Scientist: One phenylalanine of this target, a phospholipase A2 from Buthidae scorpions, has much of a binder helix gathered around it.

The target sequence is: MISIIKNNIFQLLLLFTWHQMYEFRTIDRTKRSLIDLAEMVEITTGRNGTDFVPYGNWCGIGGSGKAIDAIDNCCRRHDICYLDKIGKECNSIFSLYVANYKWSSEGGKVFCSMEDRNSCGRATCACDREVVICLAKNIGEYREEHRYVRSALDT

The starting minibinder is: FFVNIDSFNKEQKEKMIGILREIIQEIIDDAEESGEEMSDNARKLIEYLKRVVKMLEKLIKKMQ

The predicted pose of the binder on its target:
């Protein structure tokens, strides 16, 4: 009994839960950057957000090599945008994945709220807005045969 | 969306798995609270995220 209370597992669970509350549940509501990004894609392009996961070499999981088309290059630039924020507005890549931010849409366009006080959230929103603008501009180049060109998820 | 996840060390992969599972659960919870049937888009996103988790779990096992 006493060793369980002093056990690193119990202490780690308390710290982990507190950390997860601040990293995953600092939002008032269920705003999540990944889910919101999928919605932004649908608003700006008219395509399901999942049509881009996976796509090419860069859309979805990871990425390396040459972008195979303009859609894929949008995703490559989005990944670079995220990386550029580490050590600036954001403390780590994970901060960008869990970032919450306020945004709105009007007339098929996406806007980031200027009232967000979280600099990492604003930076994440800026990157997400950039990619959906890029995707919308190039949406006519979308090709279904470019979706499953990587085998990463198949391995 | 997932910058160079393949190159994460073991701890980073484990942290990413946790994040992905929380996102999956939030999508499920949102659908249950609405009382409406889960959208096709939400189902496809969950399926994709589960595949990413499975891939990360395989990579972690290879690192042992």
């Amino acid at each position: 009994m006493i060793s369980i209370i002093k056990n690193n597992i119990f202490q780690l669970l308390l710290l982990f839960t507190w950390h997860q509350m601040y990293e995953f549940r600092t939002i008032d509501r269920t705003k999540r950057s990944l889910i919101d990004l999928a919605e932004m894609v649908e608003i700006t392009t008219g395509r399901n957000g999942t049509d881009f996961v996976p796509y090419g070499n860069w859309c979805g999981i990871g990425g390396s090599g040459k972008a195979i088309d303009a859609i894929d290059n949008c995703c490559r630039r989005h990944d670079i945008c995220y990386l550029d924020k580490i050590g600036k507005e954001c403390n780590s890549i994970f901060s960008l994945y869990v970032a919450n931010y306020k945004w709105s849409s009007e007339g098929g366009k996406v806007f980031c709220s200027m009232e967000d006080r979280n600099s990492c959230g604003r930076a994440t929103c800026a990157c997400d807005r950039e990619v959906v603008i890029c995707l919308a501009k190039n949406i006519g180049e979308y090709r279904e045969e470019h979706r499953y060109v990587r085998s990463a998820l198949d391995t | 969306f997932f910058v160079n996840i393949d190159s994460f060390n073991k701890e980073q992969k484990e942290k990413m798995i946790g994040i992905l599972r929380e996102i999956i659960q939030e999508i499920i919870d949102d659908a249950e609270e609405s009382g409406e049937e889960m959208s096709d888009n939400a189902r496809k996103l969950i399926e994709y995220l589960k595949r990413v988790v499975k891939m990360l779990e395989k990579l972690i096992k290879k690192m042992q």

How do they fit together?

Colleague: That residue is the target's F94, which meets the binder's first helix. The binder's N-terminal loop lies along target G60 to G62 and Y97, and its second helix runs past target I35, T50 and I61. All structures and outcomes here come from computation, and no experiment confirms them. Each mutant is compared with the reference, the best design so far.

Scientist: Is it correct to say that E26->I outperforms the starting binder?

Colleague: Correct, it is predicted to bind better and becomes the reference. In the first helix, E26 forms a salt bridge with target R32. Isoleucine gives that up and leans against target I35, while binder N41 gains contact with target N48. A hydrophobic contact seems worth more here than the charge pair.

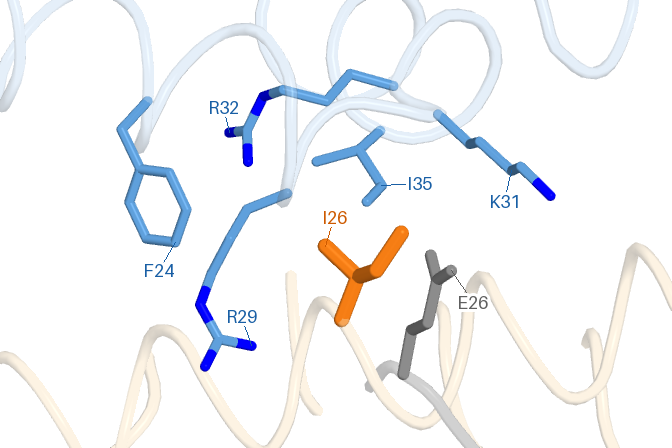
E26->I near target R32 and I35, with the old side chain gray, the new one orange and target residues blue. Throughout, dashed lines are the polar contacts of just the one model drawn; the text follows the consensus of the predictions, so the two can differ.

Scientist: In what direction, if any, would F2->R with K44->R move binding?

Colleague: Sharply downward, in the prediction. F2, in the N-terminal loop, nestles among target L34, I61 and Y97, its backbone hydrogen-bonded to G60 and G62. R2 meets target W58 instead, and the pose shifts. Position 44, in the second helix, touches target T50 either way. I suspect the charge in a greasy spot, though neither mutation is isolated.

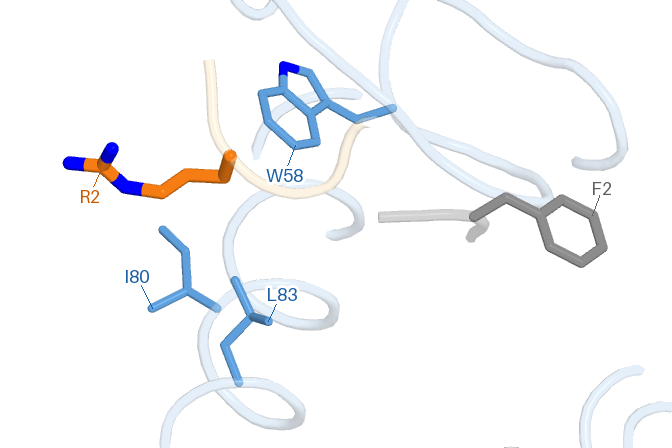
F2->R with target W58, I80 and L83, the old binder laid onto the new pose.

Scientist: Can K15->E out-bind the reference?

Colleague: No, the prediction is a tie. Both residues rest against target F94 from the first helix, presumably through their side-chain carbons, so reversing the charge matters little.

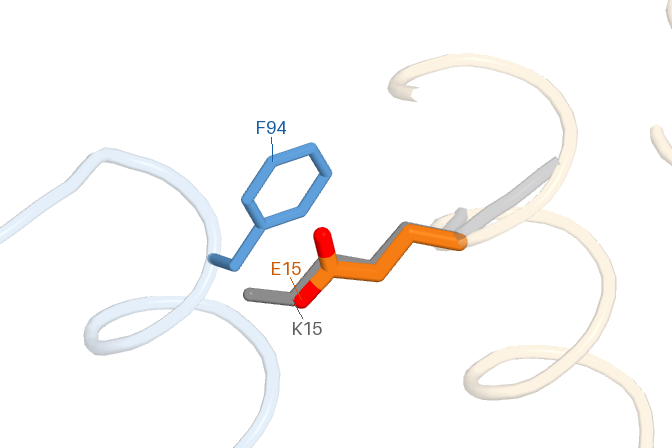
K15->E beside target F94.

Scientist: Does I27->W outperform the reference?

Colleague: No, it is predicted to underperform. Tryptophan keeps this first-helix position's contact with target I35 and adds A38, but binder D40 and N41 lose hydrogen bonds to target N48 and A38. The large ring may disturb the seating of the second helix.

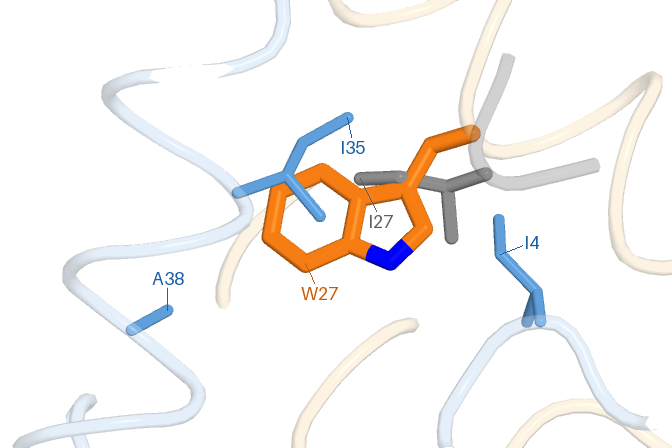
I27->W with target I4, I35 and A38.

Scientist: Which way would E33->Y with R51->T move binding?

Colleague: Downward, as modelled. E33, in the first helix, only grazes target R29, and R51, in the second, makes no lasting contact. Neither replacement holds on to the target, so the contacts don't explain the drop.

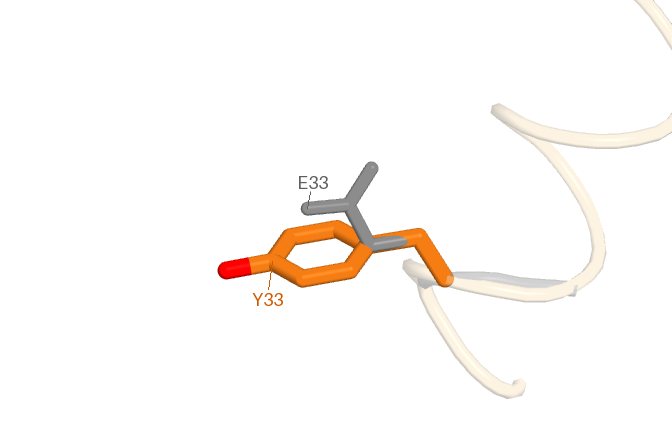
E33->Y, the old binder laid onto the new pose, with no target residue close enough to draw.

Scientist: Can Q12->E with D30->T beat the reference?

Colleague: No, it falls far short, with no reliable pose predicted. In the reference's first helix, Q12 lies against target F94 and D30 forms a salt bridge with target R32. A new charge beside the ring could be costly, as could the lost charge pair, and I can't separate them.

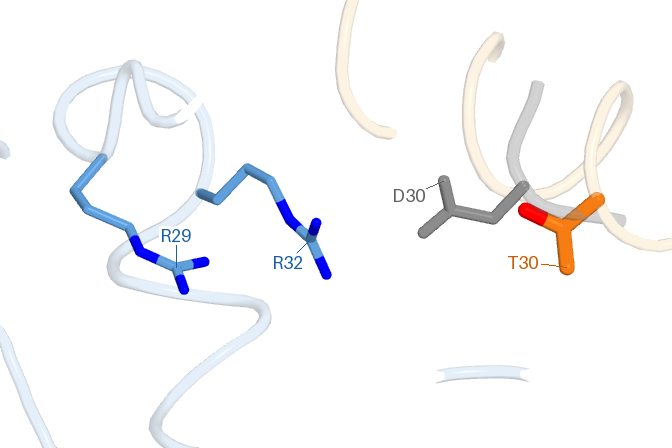
D30->T with target R29 and R32.

Scientist: Is it correct to say that F2->M outperforms the reference?

Colleague: Incorrect, its predicted binding is weaker. Methionine keeps the backbone bonds to target G60 and G62 and still touches I61 and Y97, but it misses L34. Binder L45 also loses target I35. Being hydrophobic is apparently not enough, and phenylalanine's flat ring probably fills this space better.

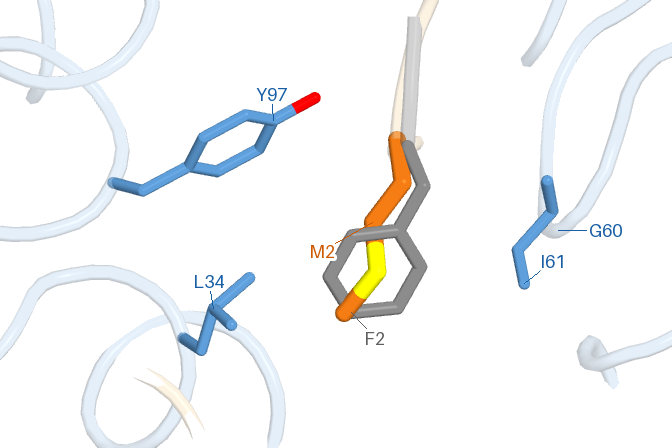
F2->M among target L34, G60, I61 and Y97.

Scientist: In what direction would A42->N with K44->G move binding?

Colleague: Upward in the model, so both are carried into the reference. They sit in the second helix, where position 42 has no stable target contact before or after, and glycine only brushes the target T50 that lysine lay against. Binder D40 now bonds to target N48 through its backbone, while binder I5 and N41 lose contacts with target I61 and E42. The helix may settle differently, but the contacts offer no clear reason for the gain, and neither mutation can take the credit alone.

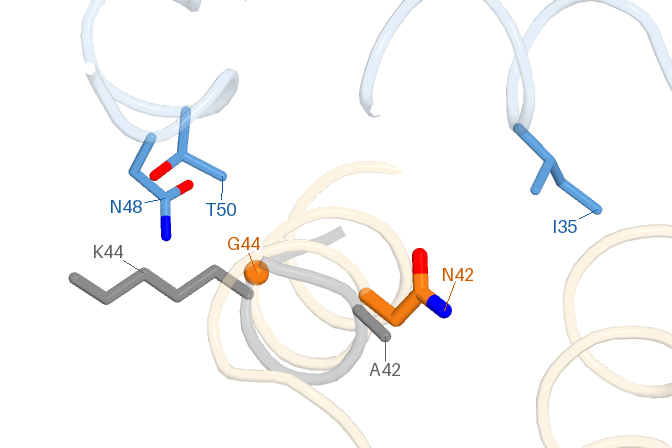
K44->G and A42->N with target I35, N48 and T50.

Scientist: Can N4->L out-bind this reference?

Colleague: No, it is predicted to do much worse, and no dependable pose emerges. N4 only skims target L83, so lost contact hardly accounts for that. Asparagine often supports turns, and it may help shape the N-terminal loop.

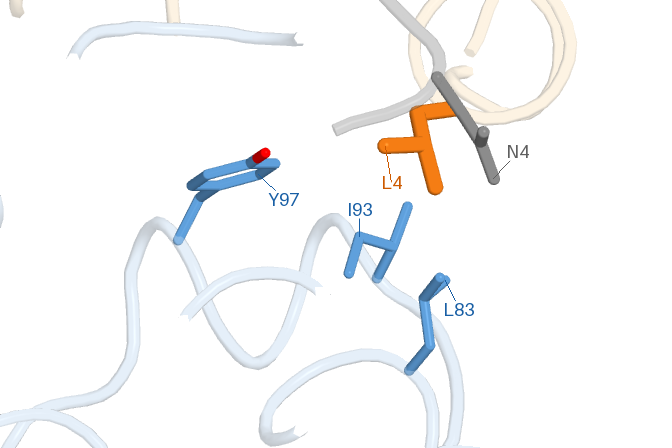
N4->L with target L83, I93 and Y97.

Scientist: Am I right that I23->T outperforms the reference?

Colleague: Yes, it is expected to bind better and becomes the reference. From the first helix, I23 touches target R32, L34 and I35. Threonine lets go of L34, keeps the other two and hydrogen-bonds to R32. The backbone of binder I19 also bonds to R32, while binder V3 and I5 pick up target Y82 and I61. A small side chain with both a methyl and a hydroxyl seems to suit this border between greasy and charged surface.

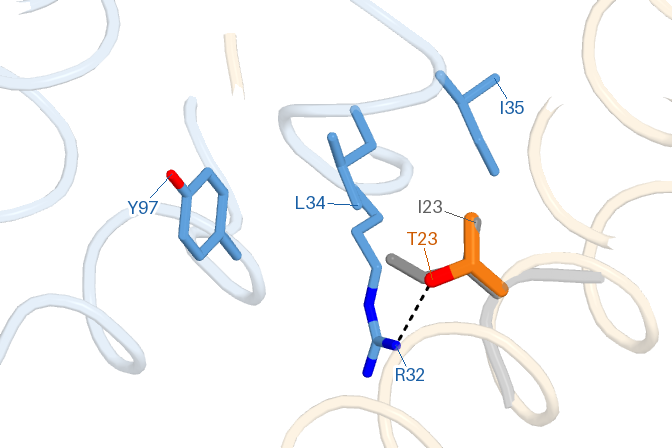
I23->T with target R32, L34, I35 and Y97.

Scientist: Where would F2->W with E22->Y move binding?

Colleague: Far downward, by prediction. W2 keeps phenylalanine's partners and adds a backbone bond to target D79, but binder F1 loses its bond to target Y97 and V3 leaves Y82. In the first helix, Y22 still touches target R32 but cannot keep glutamate's salt bridge, and binder I19 loses its bond to R32. Either larger ring might be crowding its neighbors.

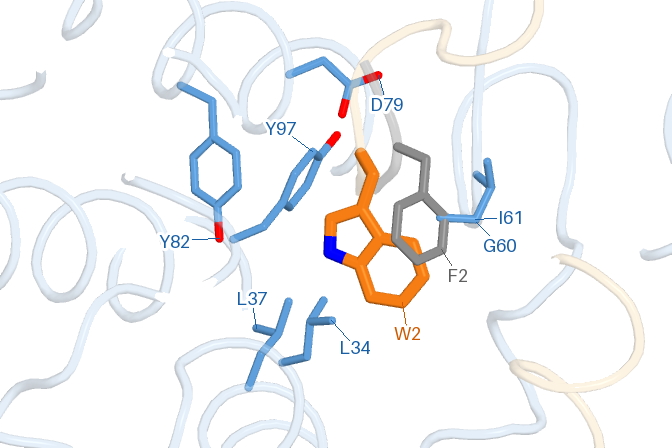
F2->W with target L34, G60, I61, D79 and Y97.

Scientist: Can E22->Q with G44->T out-bind the reference?

Colleague: No, they tie in the model. Q22 swaps the salt bridge for a hydrogen bond to the same target R32. T44 sits closer against target T50 than glycine does and hydrogen-bonds to it and to N48. Together, these new bonds bring no net gain.

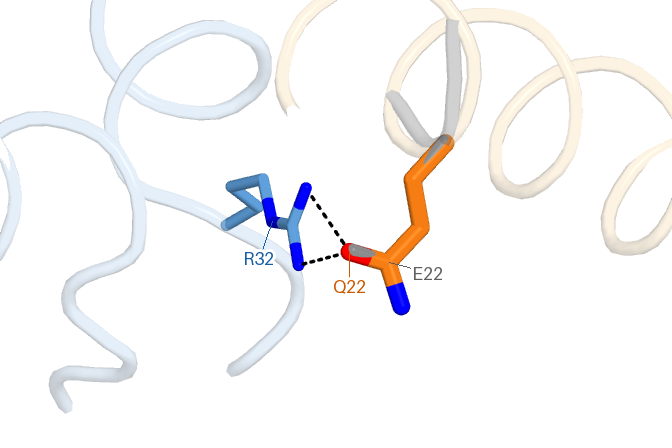
E22->Q beside target R32.

Scientist: Is it correct to say that E22->F with I26->V outperforms the reference?

Colleague: Incorrect, it is predicted to underperform badly, without settling into a credible pose. In the reference, E22 pairs with target R32, and I26 covers both R32 and I35. Phenylalanine removes a polar partner and valine shortens the hydrophobic cover, so either could contribute.

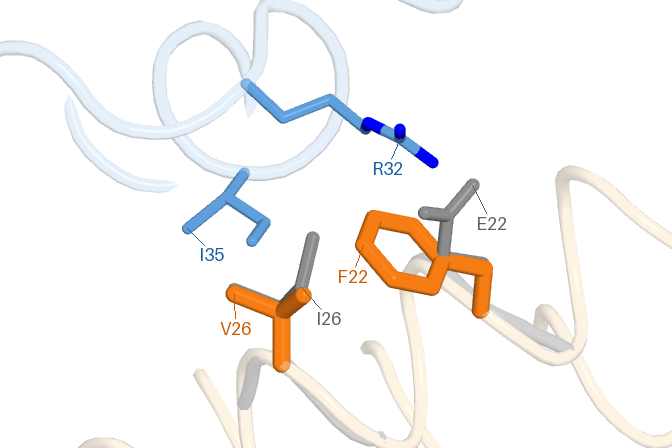
E22->F and I26->V with target R32 and I35, the mutant laid onto the earlier design's pose.

Scientist: In what direction would I19->L with L45->I move binding?

Colleague: Steeply downward, as computed. L19 still meets target F94 and V98 from the first helix, but the backbone bond to R32 goes. In the second helix, position 45 leaves target I35 for A38 and T50. Binder T23 also loosens against target R32, and D40 loses its bond to N48. The mutations only move side-chain branches, so shape appears to matter at one or both positions.

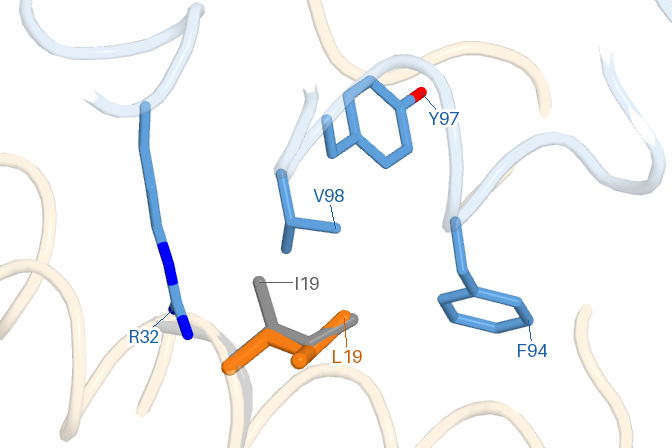
I19->L with target R32, F94, Y97 and V98.

Scientist: Can E22->D beat the reference?

Colleague: No, the predicted result is level. The shorter aspartate has no sustained contact with target R32, while binder M55 gains target L153. The salt bridge thus looks dispensable, and its loss alone is unlikely to explain the mutants with rings at 22.

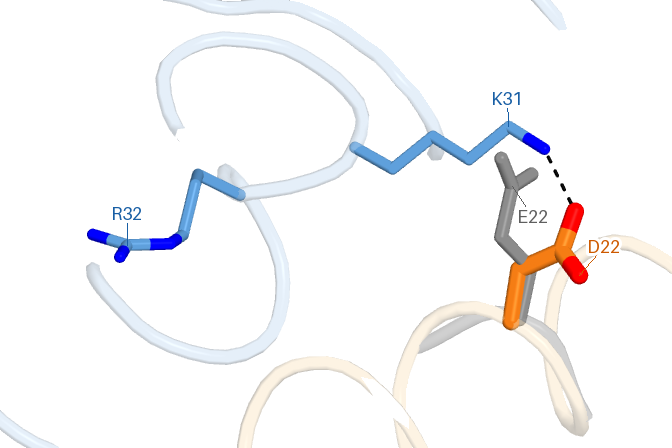
E22->D with target K31 and R32.

Scientist: Does K15->E with E37->P outperform the reference?

Colleague: No, predicted performance is on par. E15 again lies against target F94, as lysine does. Position 37, in the loop between the helices, stays clear of the target as either residue, and binder V3 trades target Y82 for I93. The loop seems to accept proline.

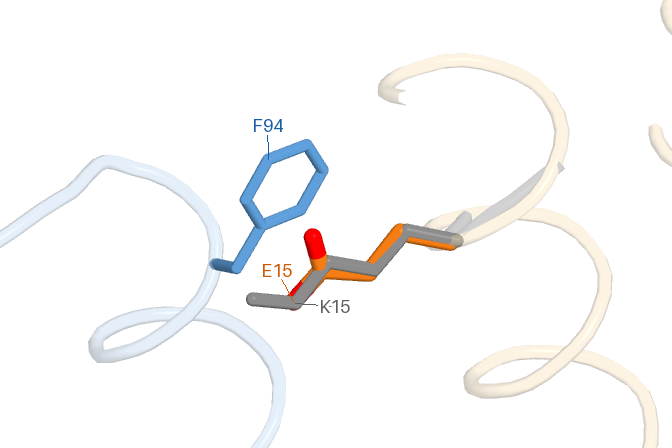
K15->E next to target F94.

Scientist: Which way would D40->L with L45->F move binding?

Colleague: Downward, according to the model. In the second helix, L40 loses aspartate's backbone bond to target N48, and F45 leaves target I35 for L34 and A38. Binder N41 exchanges its bonds to the backbone of target A38 and G49 for bonds to E42 and N48. That rearrangement may be the cost, though it could come from either mutation.

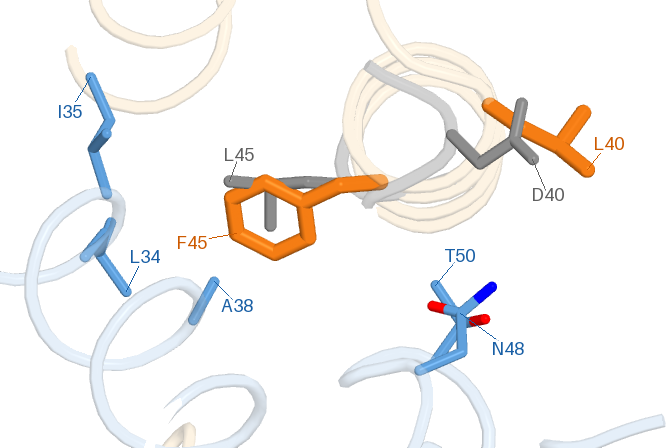
L45->F and D40->L with target L34, I35, A38, N48 and T50.

Scientist: Which design comes out best overall?

Colleague: The one carrying I23->T, E26->I, A42->N and K44->G. It is predicted to bind far better than the start, with a confidently modelled interface.

Its sequence is: FFVNIDSFNKEQKEKMIGILRETIQIIIDDAEESGEEMSDNNRGLIEYLKRVVKMLEKLIKKMQ

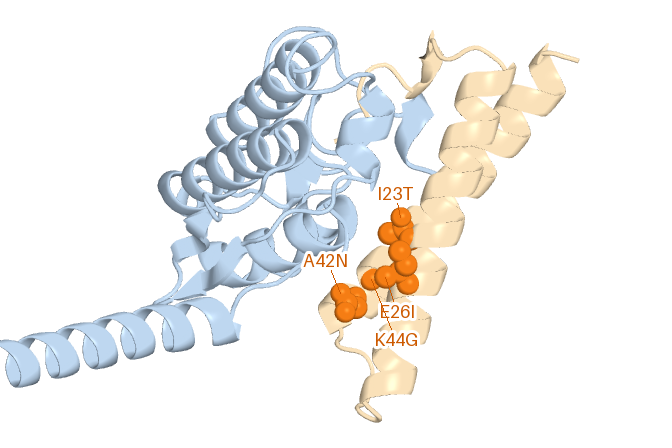
The final complex, with the target pale blue, the binder pale orange and the side chains that differ from the start as orange spheres.

Scientist: What does this target want from a binder?

Colleague: The predictions favor an N-terminal loop whose backbone bonds to target G60, G62 and Y97, with phenylalanine at binder position 2 and asparagine kept at 4. Binder F8, M16 and I19 give hydrophobic cover to target F94, while position 15 accepts either charge. Around target R32 and I35, they favor a small hydroxyl-bearing residue at binder position 23 and isoleucines at 26 and 27, with the salt bridge from 22 optional. In the second helix, the favored arrangement has binder L45 against target I35, and D40 and N41 bonded to target N48, A38 and G49.

They disfavor methionine at binder position 2, leucine at 4 and tryptophan at 27. With less certainty, because these come in paired mutations, they argue against arginine or tryptophan at 2, rings at 22, and replacing Q12, I19, D30, D40 or L45. Extra bulk or added contacts are no guarantee of better predicted binding.